The surface this nanobody covers belongs to a 4-fold beta flower domain-containing protein from Hymenobacter. It is made of the last stretch of the target chain, which runs from a loop through a strand into a helix, together with nearby strand and loop residues from the middle of the sequence.

Target sequence, possibly one domain of the full protein: MKTKVYRWNGQYFGFIYNDRLFDKNSKYLGWIDGGEVWQKNGHYLGEIVDECYILRRVNMAARAVRAVRATPAVPAVPAAPAARAARAARASTVDALDQY

Starting nanobody: EVQLVESGGGLVQPGGSLRLSCTTSTSIARFVLMGWYRQAPGKQRELVASIDKDGETYYADSMKGRFTISRDNARNTVFLEMNNLTTEDTAVYYCNAVAWKDWNGVKMYWGQGTQVTVSS

Co-folded model of the target and the binder:
Amino acid sequence: MKTKVYRWNGQYFGFIYNDRLFDKNSKYLGWIDGGEVWQKNGHYLGEIVDECYILRRVNMAARAVRAVRATPAVPAVPAAPAARAARAARASTVDALDQY
Amino acid sequence: EVQLVESGGGLVQPGGSLRLSCTTSTSIARFVLMGWYRQAPGKQRELVASIDKDGETYYADSMKGRFTISRDNARNTVFLEMNNLTTEDTAVYYCNAVAWKDWNGVKMYWGQGTQVTVSS
């Protein structure tokens, strides 16, 4: 099942499929492990919040890089969902997807 | 080199107002988050308010309704308007900016602080 992922401002960003993160064009970006999201180059990205958002705490220690995981097969591009309302800002966090 | 310069602090009577400014040496559009922290004597530094690059704001509970954060990208400045001040608002106020840093995550920048004193 493809879980839709949104920017904190409500814009559709992409999806999670089989614990892999893709943008809206099915470009592979990284993997999910225990609620944490890691970029395809092995660097920490952020935490999943409310199933469909990814936030980065700005007040946390740097995470050690992890071994790169195998690149998945490219999934079919899903239909884009409607945008959502922007979420209220949270203390000491930013939208991790701002990097993309 | 990023530099943050605060201004607008001073002495004010209870119930009064102040407007703090923080001007950056580079475009503020590059920062993912900017904000204001404060530190009263004998206390830890605490977040007061923040504003992201999309203009979404956060306020600590005790500041809601009294303080307003805003940004002016053209002037590379972030403001904190403080109203209905009490003696409990006396502190050094610090400007803060956050940028993405490659593989290390984020980089935080701090100003030198500006004193706000609320006293009869």
């Amino acid at each position: 099942m493809k879980t839709k992922v949104y920017r904190w401002n409500g814009q559709y960003f992409g999806f999670i499929y089989n614990d892999r993160l893709f943008d809206k064009n099915s470009k592979y970006l990284g993997w999910i492990d225990g609620g944490e999201v890691w970029q395809k180059n092995g660097h920490y990205l952020g935490e999943i919040v409310d199933e469909c958002y990814i936030l980065r705490r700005v007040n946390m220690a740097a995470r050690a890089v992890r071994a790169v995981r195998a690149t998945p097969a490219v999934p079919a591009v899903p239909a884009a969902p409607a945008a959502r309302a922007a979420r209220a800002a949270r203390a000491s966090t930013v939208d991790a997807l701002d990097q993309y | 080199e990023v530099q943050l310069v605060e201004s607008g602090g001073g002495l004010v009577q209870p119930g009064g107002s102040l407007r703090l400014s923080c001007t950056t040496s580079t475009s503020i559009a590059r920062f993912v988050l900017m904000g204001w922290y404060r530190q009263a004597p004998g206390k830890q530094r605490e977040l007061v308010a923040s504003i992201d690059k999309d203009g979404e704001t956060y306020y600590a509970d005790s500041m809601k309704g009294r303080f307003t954060i805003s940004r002016d990208n053209a002037r590379n400045t972030v403001f904190l308007e403080m109203n209905n001040l009490t003696t409990e608002d006396t502190a050094v106020y610090y400007c803060n900016a956050v940028a993405w840093k490659d593989w290390n995550g984020v980089k935080m920048y701090w100003g030198q602080g500006t004193q706000v004193t609320v006293s009869s």

All structures here are computed, and every effect on binding is a judgment drawn from a predicted interface, with nothing measured. Residues are numbered sequentially along each chain, without an antibody numbering scheme.

At the start, the binder's CDR1 residues V32 and L33 meet target V94. In CDR2, K53 pairs with target D98 and Y58 lies along the target's A89 to A91 loop, which framework L47 also touches. CDR3 sets W100 against the end of the target chain, W103 against target H43, and V98, V106 and M108 around target V58. Each design is made from the best one so far, called the template, and compared with it.

Relative to the starting template, D52N/W100I is predicted to bind worse. Binder W100 rests against target R56, V94, A96, D98 and Q99 and hydrogen bonds to D98, whereas isoleucine keeps only V94 and Q99. The salt bridge from binder K53 to target D98 also goes, though binder D54 gains a hydrogen bond to target N9. CDR2 position 52 makes no consistent contact in either form, so the lost tryptophan is the likelier cause, but this design cannot separate the mutations.

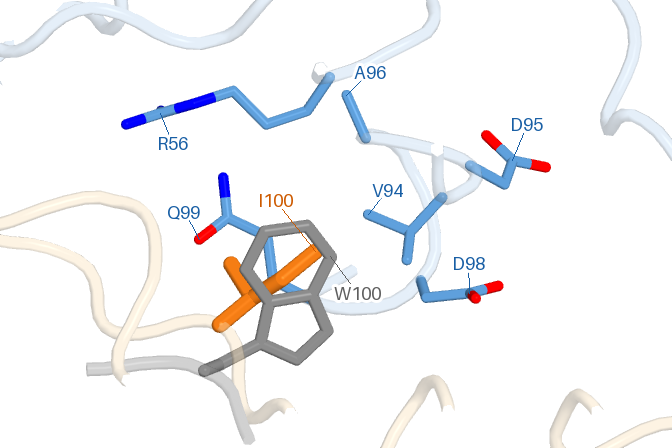
W100I beside target R56, V94, D98 and Q99, with the old side chain in gray, the new one in orange and target residues in blue. Dashes in these pictures mark polar contacts in a single prediction; the text follows the consensus of the predictions, so the two can differ.

For Y58W/W103Y, we'd expect stronger binding than the template's. Each new ring keeps the old partners: W58 lies on target A89, R90 and A91, and Y103 on target H43. Binder K53 now also presses against target D98. A broader ring at 58 may cover the alanine-flanked loop more fully, although either mutation could account for the gain. Both enter the template.

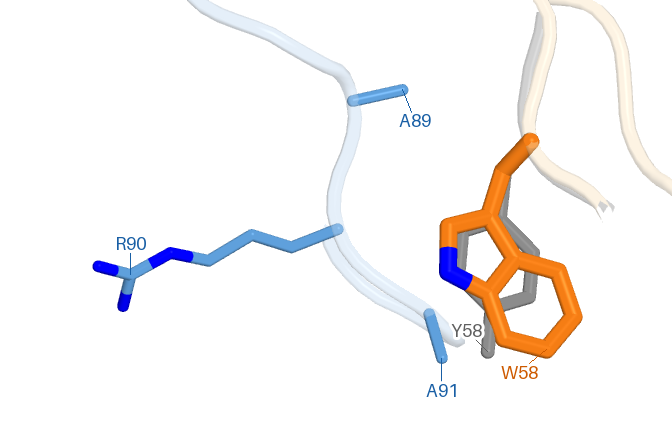
Y58W beside target A89, R90 and A91.

For L33Y/W100Q, the model expects binding to fall sharply. A bulkier ring replaces the leucine on target V94, and a flexible polar amide replaces the broad indole at 100. The model can no longer place the binder with confidence, so there are no new contacts to read, and the blame cannot be divided.

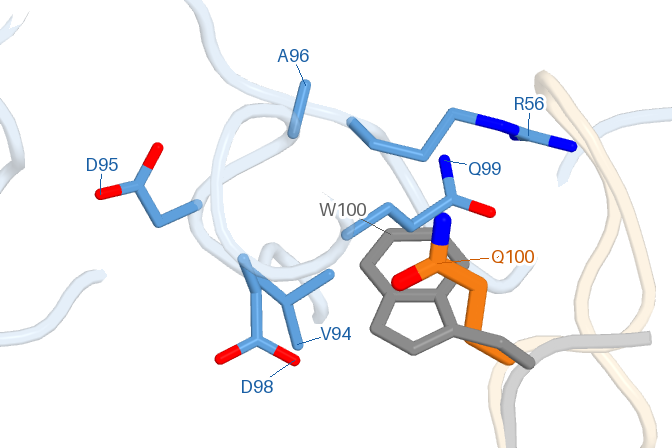
W100Q, laid onto the template's pose, with target R56, V94, D98 and Q99.

V32E/L33F behaves in the prediction as a severely compromised binder. In the template both CDR1 residues touch target V94, and V32 also touches target D98; the new design has no reliable docking. A glutamate between a hydrophobic side chain and an aspartate plausibly suffers both desolvation and repulsion, but crowding by the phenylalanine could contribute too.

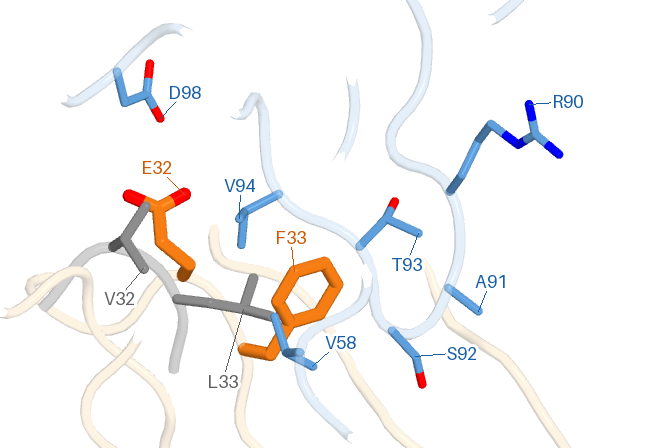
V32E/L33F with nearby target residues, including V58, V94 and D98.

Compared with the template, V32H is predicted to bind far worse. Histidine stays against target D98 but loses V94. The damage spreads to CDR3, where W100 loses its hydrogen bond to target D98 and N104 loses those to the backbone of target Y44 and L45. This single mutation suggests that the compact, nonpolar valine helps seat its neighbors.

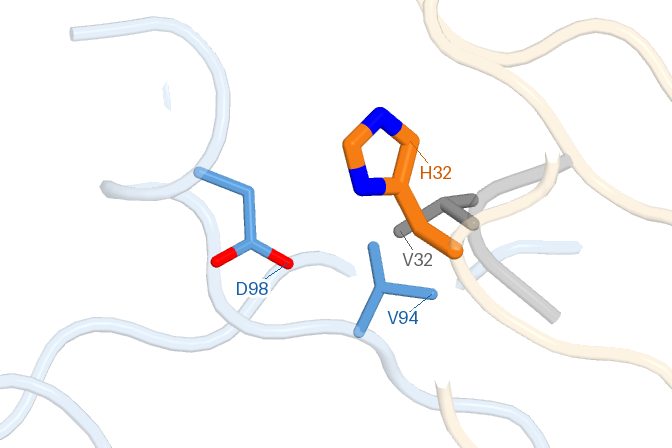
V32H beside target V94 and D98.

With V106I, we'd expect binding about on par with the template's. Valine and isoleucine at this CDR3 position both contact target R56 and V58, so the extra carbon finds no new partner. The backbone of binder Y103 gains a hydrogen bond to target Q39 without evident benefit. The template keeps valine.

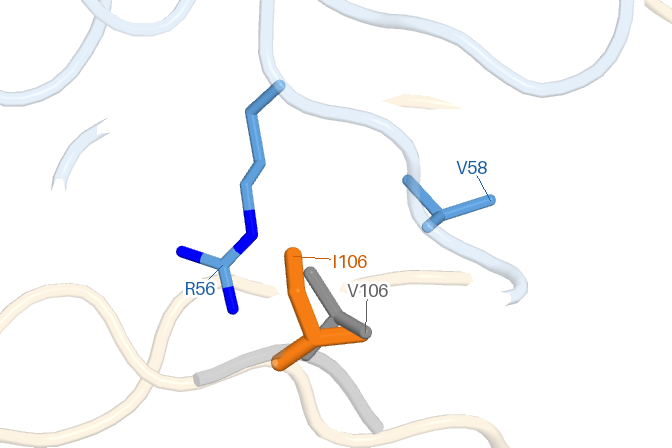
V106I beside target R56 and V58.

For W100E, predicted binding drops steeply. The tryptophan's reach from target R56 to Q99 gives way to a complex too uncertain to interpret. Glutamate offers little nonpolar surface, cannot donate the indole's hydrogen bond and would bring a like charge toward target D98, any of which might explain the loss.

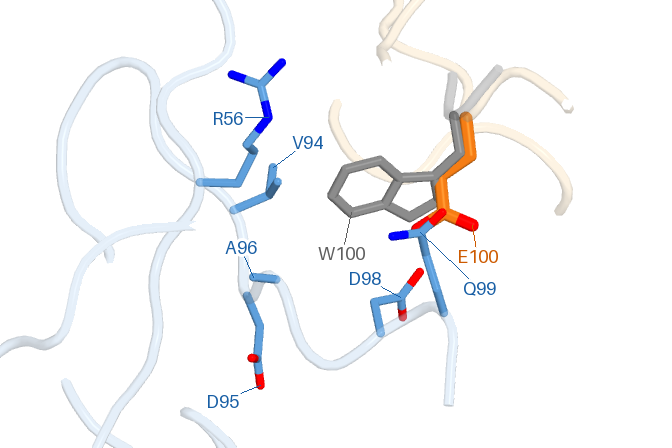
W100E, superimposed on the template's pose, with target R56, V94, D95 and D98.

V32M/Y103Q comes out of the prediction as a weaker binder. M32 keeps target V94 but leaves D98, and Q103 only grazes target N41 and H43, where tyrosine sat against H43. Binder N104 picks up H43 but loses its hydrogen bond to the target L45 backbone, while binder W100 loses target V94 and its hydrogen bond to D98. Both sites are disturbed, so either mutation may be responsible.

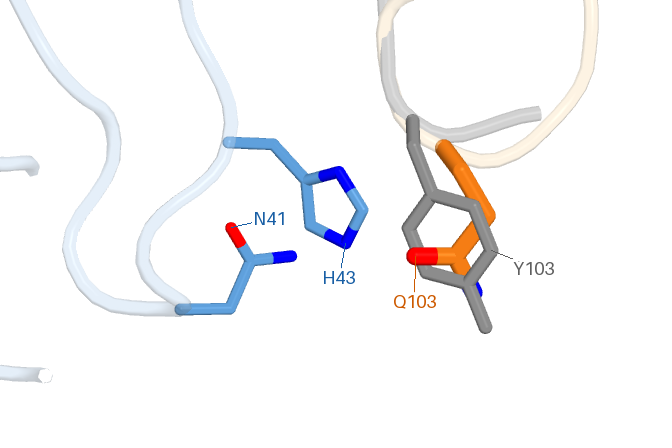
Y103Q beside target N41 and H43.

Relative to the template, T57I is expected to bind about the same. This CDR2 residue only brushes target A89, whether it is threonine or isoleucine. Added hydrophobic surface presumably earns little when there is nothing to bury it against, and the mutation is not kept.

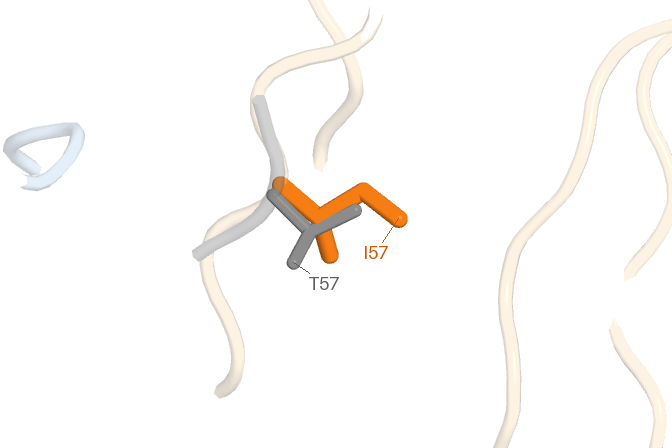
T57I, with no target residue near enough to be drawn.

For M108D, we'd expect much weaker binding than the template's. Methionine in CDR3 lies against target V58, and with aspartate the model finds no trustworthy arrangement of the chains. A short, charged side chain is likely a poor cover for a valine, since it would shed water without gaining a polar partner there.

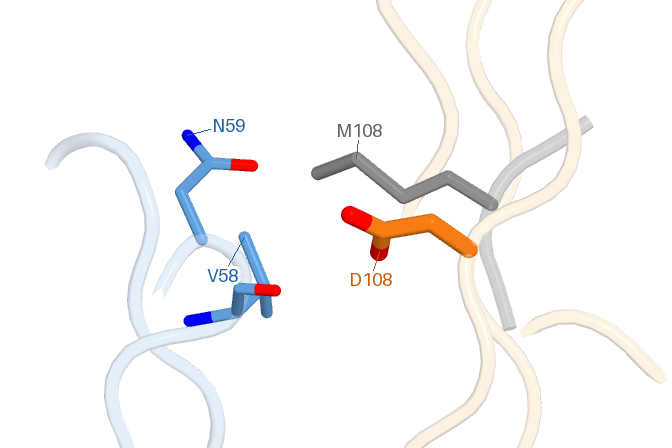
M108D beside target V58 and N59.

With W100I alone, the model expects a large fall in binding. Of the tryptophan's target partners, isoleucine retains only Q99. Binder L47 leaves target A91 and binder N104 leaves target L45, and a new hydrogen bond from the binder's Y103 backbone to target H43 does not compensate. Hydrophobicity by itself appears insufficient at 100.

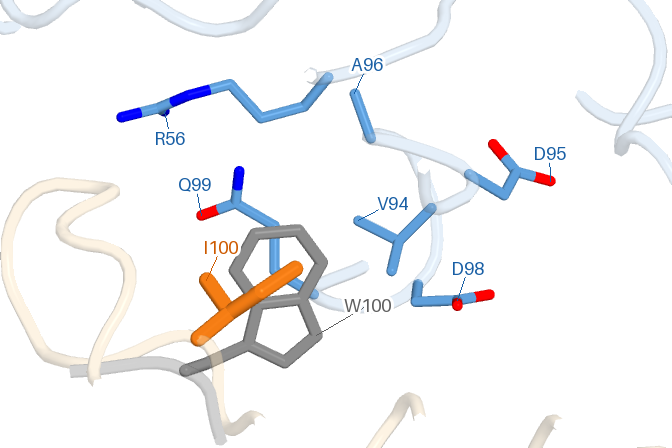
W100I among target R56, V94, A96, D98 and Q99.

W100H is modelled as a compromised binder. Histidine touches target D98 and Q99 and hydrogen bonds to the Q99 backbone, but gives up R56, V94, A96 and the bond to D98. Binder L47 again leaves target A91, and N104 loses its bonds to the target Y44 and L45 backbone. The predicted penalty is milder than for isoleucine alone, perhaps because a flat ring that donates a hydrogen bond partly imitates indole.

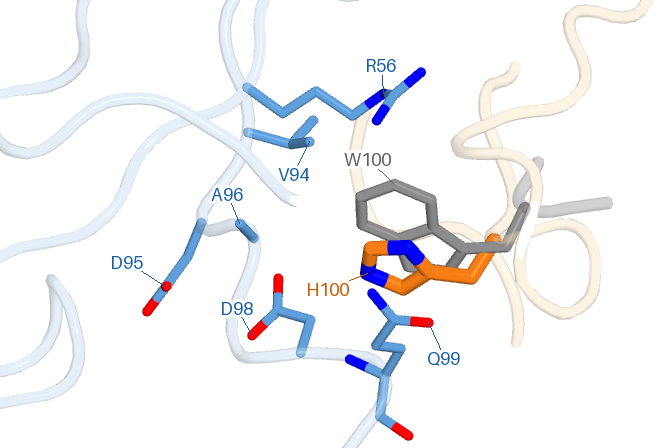
W100H among target R56, V94, A96, D98 and Q99.

Set against the template, K53R is predicted to bind better. Both side chains form a salt bridge from CDR2 to target D98, and arginine actually loses the lysine's packing on that residue, so the contacts do not explain the gain. One possibility is that the planar guanidinium group meets the carboxylate with better geometry. R53 joins W58 and Y103 in the template.

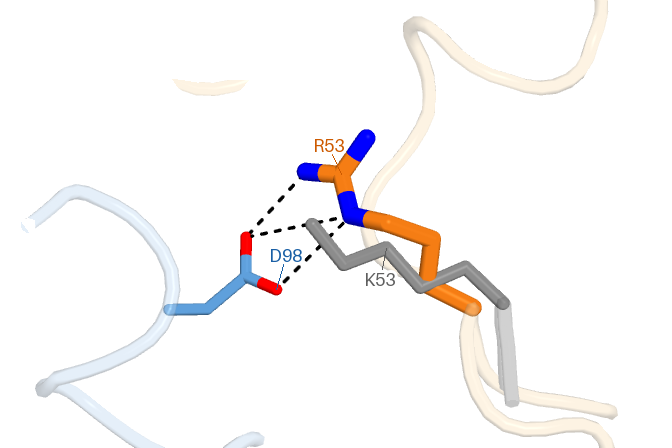
K53R beside target D98.

For V32A/W100I, we'd expect binding far below the new template's. Both smaller side chains touch only target V94, and neither reaches D98. Binder N104 also loses its hydrogen bond to the target Y44 backbone and its hold on target L45. Since W100I alone is already very costly on the preceding template, this design says little about alanine at 32.

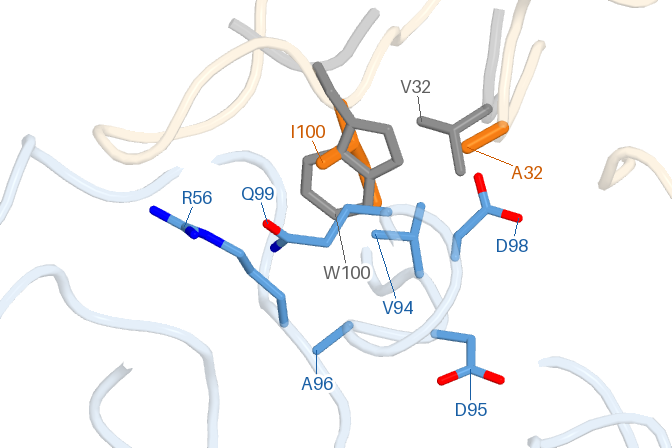
V32A/W100I with target R56, V94, D98 and Q99.

For W100L, the model expects binding to fall a long way. Leucine holds none of the tryptophan's contacts consistently, and binder N104 again loses its bonds to the target Y44 and L45 backbone. A branched aliphatic side chain seems unable to span this site, and the neighboring part of CDR3 may shift as a result.

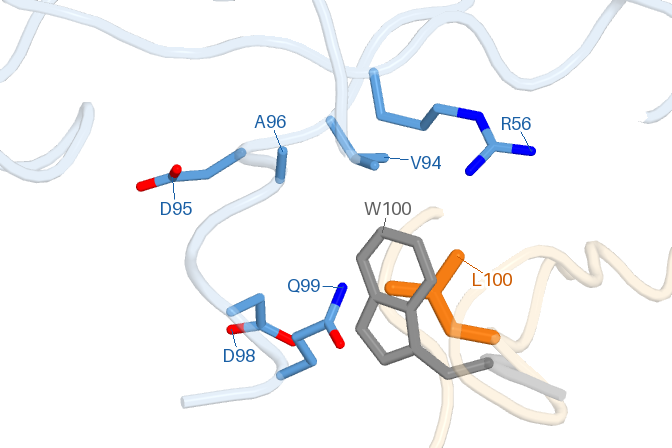
W100L with target R56, V94, A96, D98 and Q99.

N104I behaves in the prediction as an improved binder. The CDR3 asparagine contacts target Y44, L45 and Q99, hydrogen bonding to Q99, to the backbone of Y44 and L45 and, through its own backbone, to target R56. Isoleucine trades all this for packing on target H43. Binder Y103 leaves H43, settles against target Q99 and Y100 and gains a backbone hydrogen bond to target N41. The benefit may come from this rearrangement, and the lost hydrogen bonds may be worth less than they look, because they replace bonds to water. I104 enters the template.

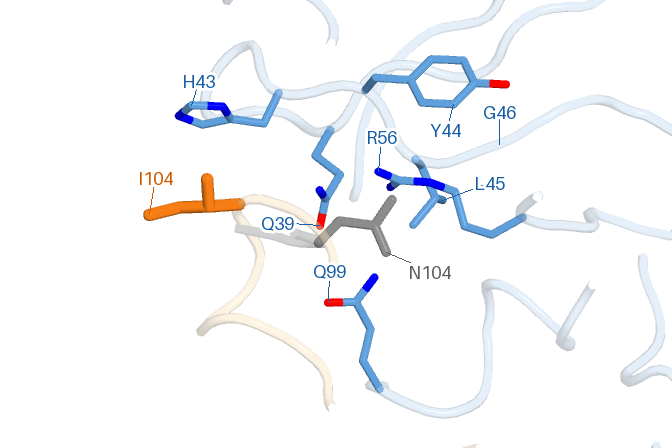
N104I among target H43, Y44, L45, R56 and Q99.

Relative to this template, V106I is expected to bind worse. Valine now only skims target R56 and V58, while isoleucine presses on R56. Binder Y103 loses its backbone hydrogen bonds to target Q39 and N41 and its packing on target Q99. The same mutation is about neutral on an earlier template, which suggests that the rearranged loop tolerates extra bulk less well. Valine stays.

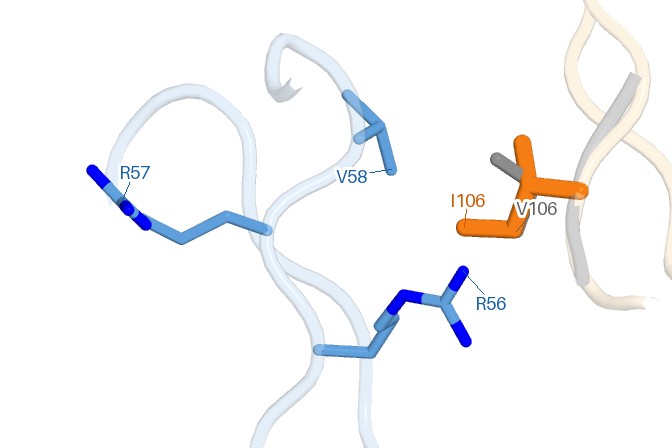
V106I beside target R56, R57 and V58.

The best design overall is K53R/Y58W/W103Y/N104I. Its interface is modelled with confidence, and it is predicted to bind far better than the starting nanobody.

Final sequence: EVQLVESGGGLVQPGGSLRLSCTTSTSIARFVLMGWYRQAPGKQRELVASIDRDGETWYADSMKGRFTISRDNARNTVFLEMNNLTTEDTAVYYCNAVAWKDYIGVKMYWGQGTQVTVSS

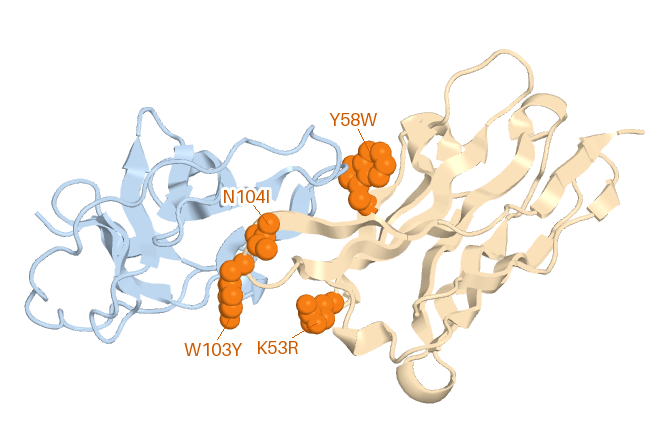
The whole final complex, with the target in pale blue, the binder in pale orange and the side chains of K53R/Y58W/W103Y/N104I as orange spheres.

Against this target, the predictions favor a binder built around tryptophan at 100, spanning target R56, V94, D95, A96, D98 and Q99 and hydrogen bonding to D98. Around it they favor nonpolar cover for the target's valines, with V32 and L33 on V94 and with V98 and M108 on V58, and arginine at 53 to pair with target D98. Tryptophan at 58, on the target's A89 to A91 loop, and tyrosine at 103, finally on target Q99 and Y100, are supported as a pair. Isoleucine at 104, against target H43, is preferred to asparagine. Binder L47 and V98 are never varied, and L33 only alongside other mutations, so their requirements are less certain.

The predictions argue against replacing binder W100, even with another hydrophobic residue, against larger or polar side chains at 32, and against acidic residues facing target V58 or D98. Extra hydrophobic bulk at the margins brings no predicted gain at binder position 57, and at 106 it becomes a liability in the final arrangement of CDR3.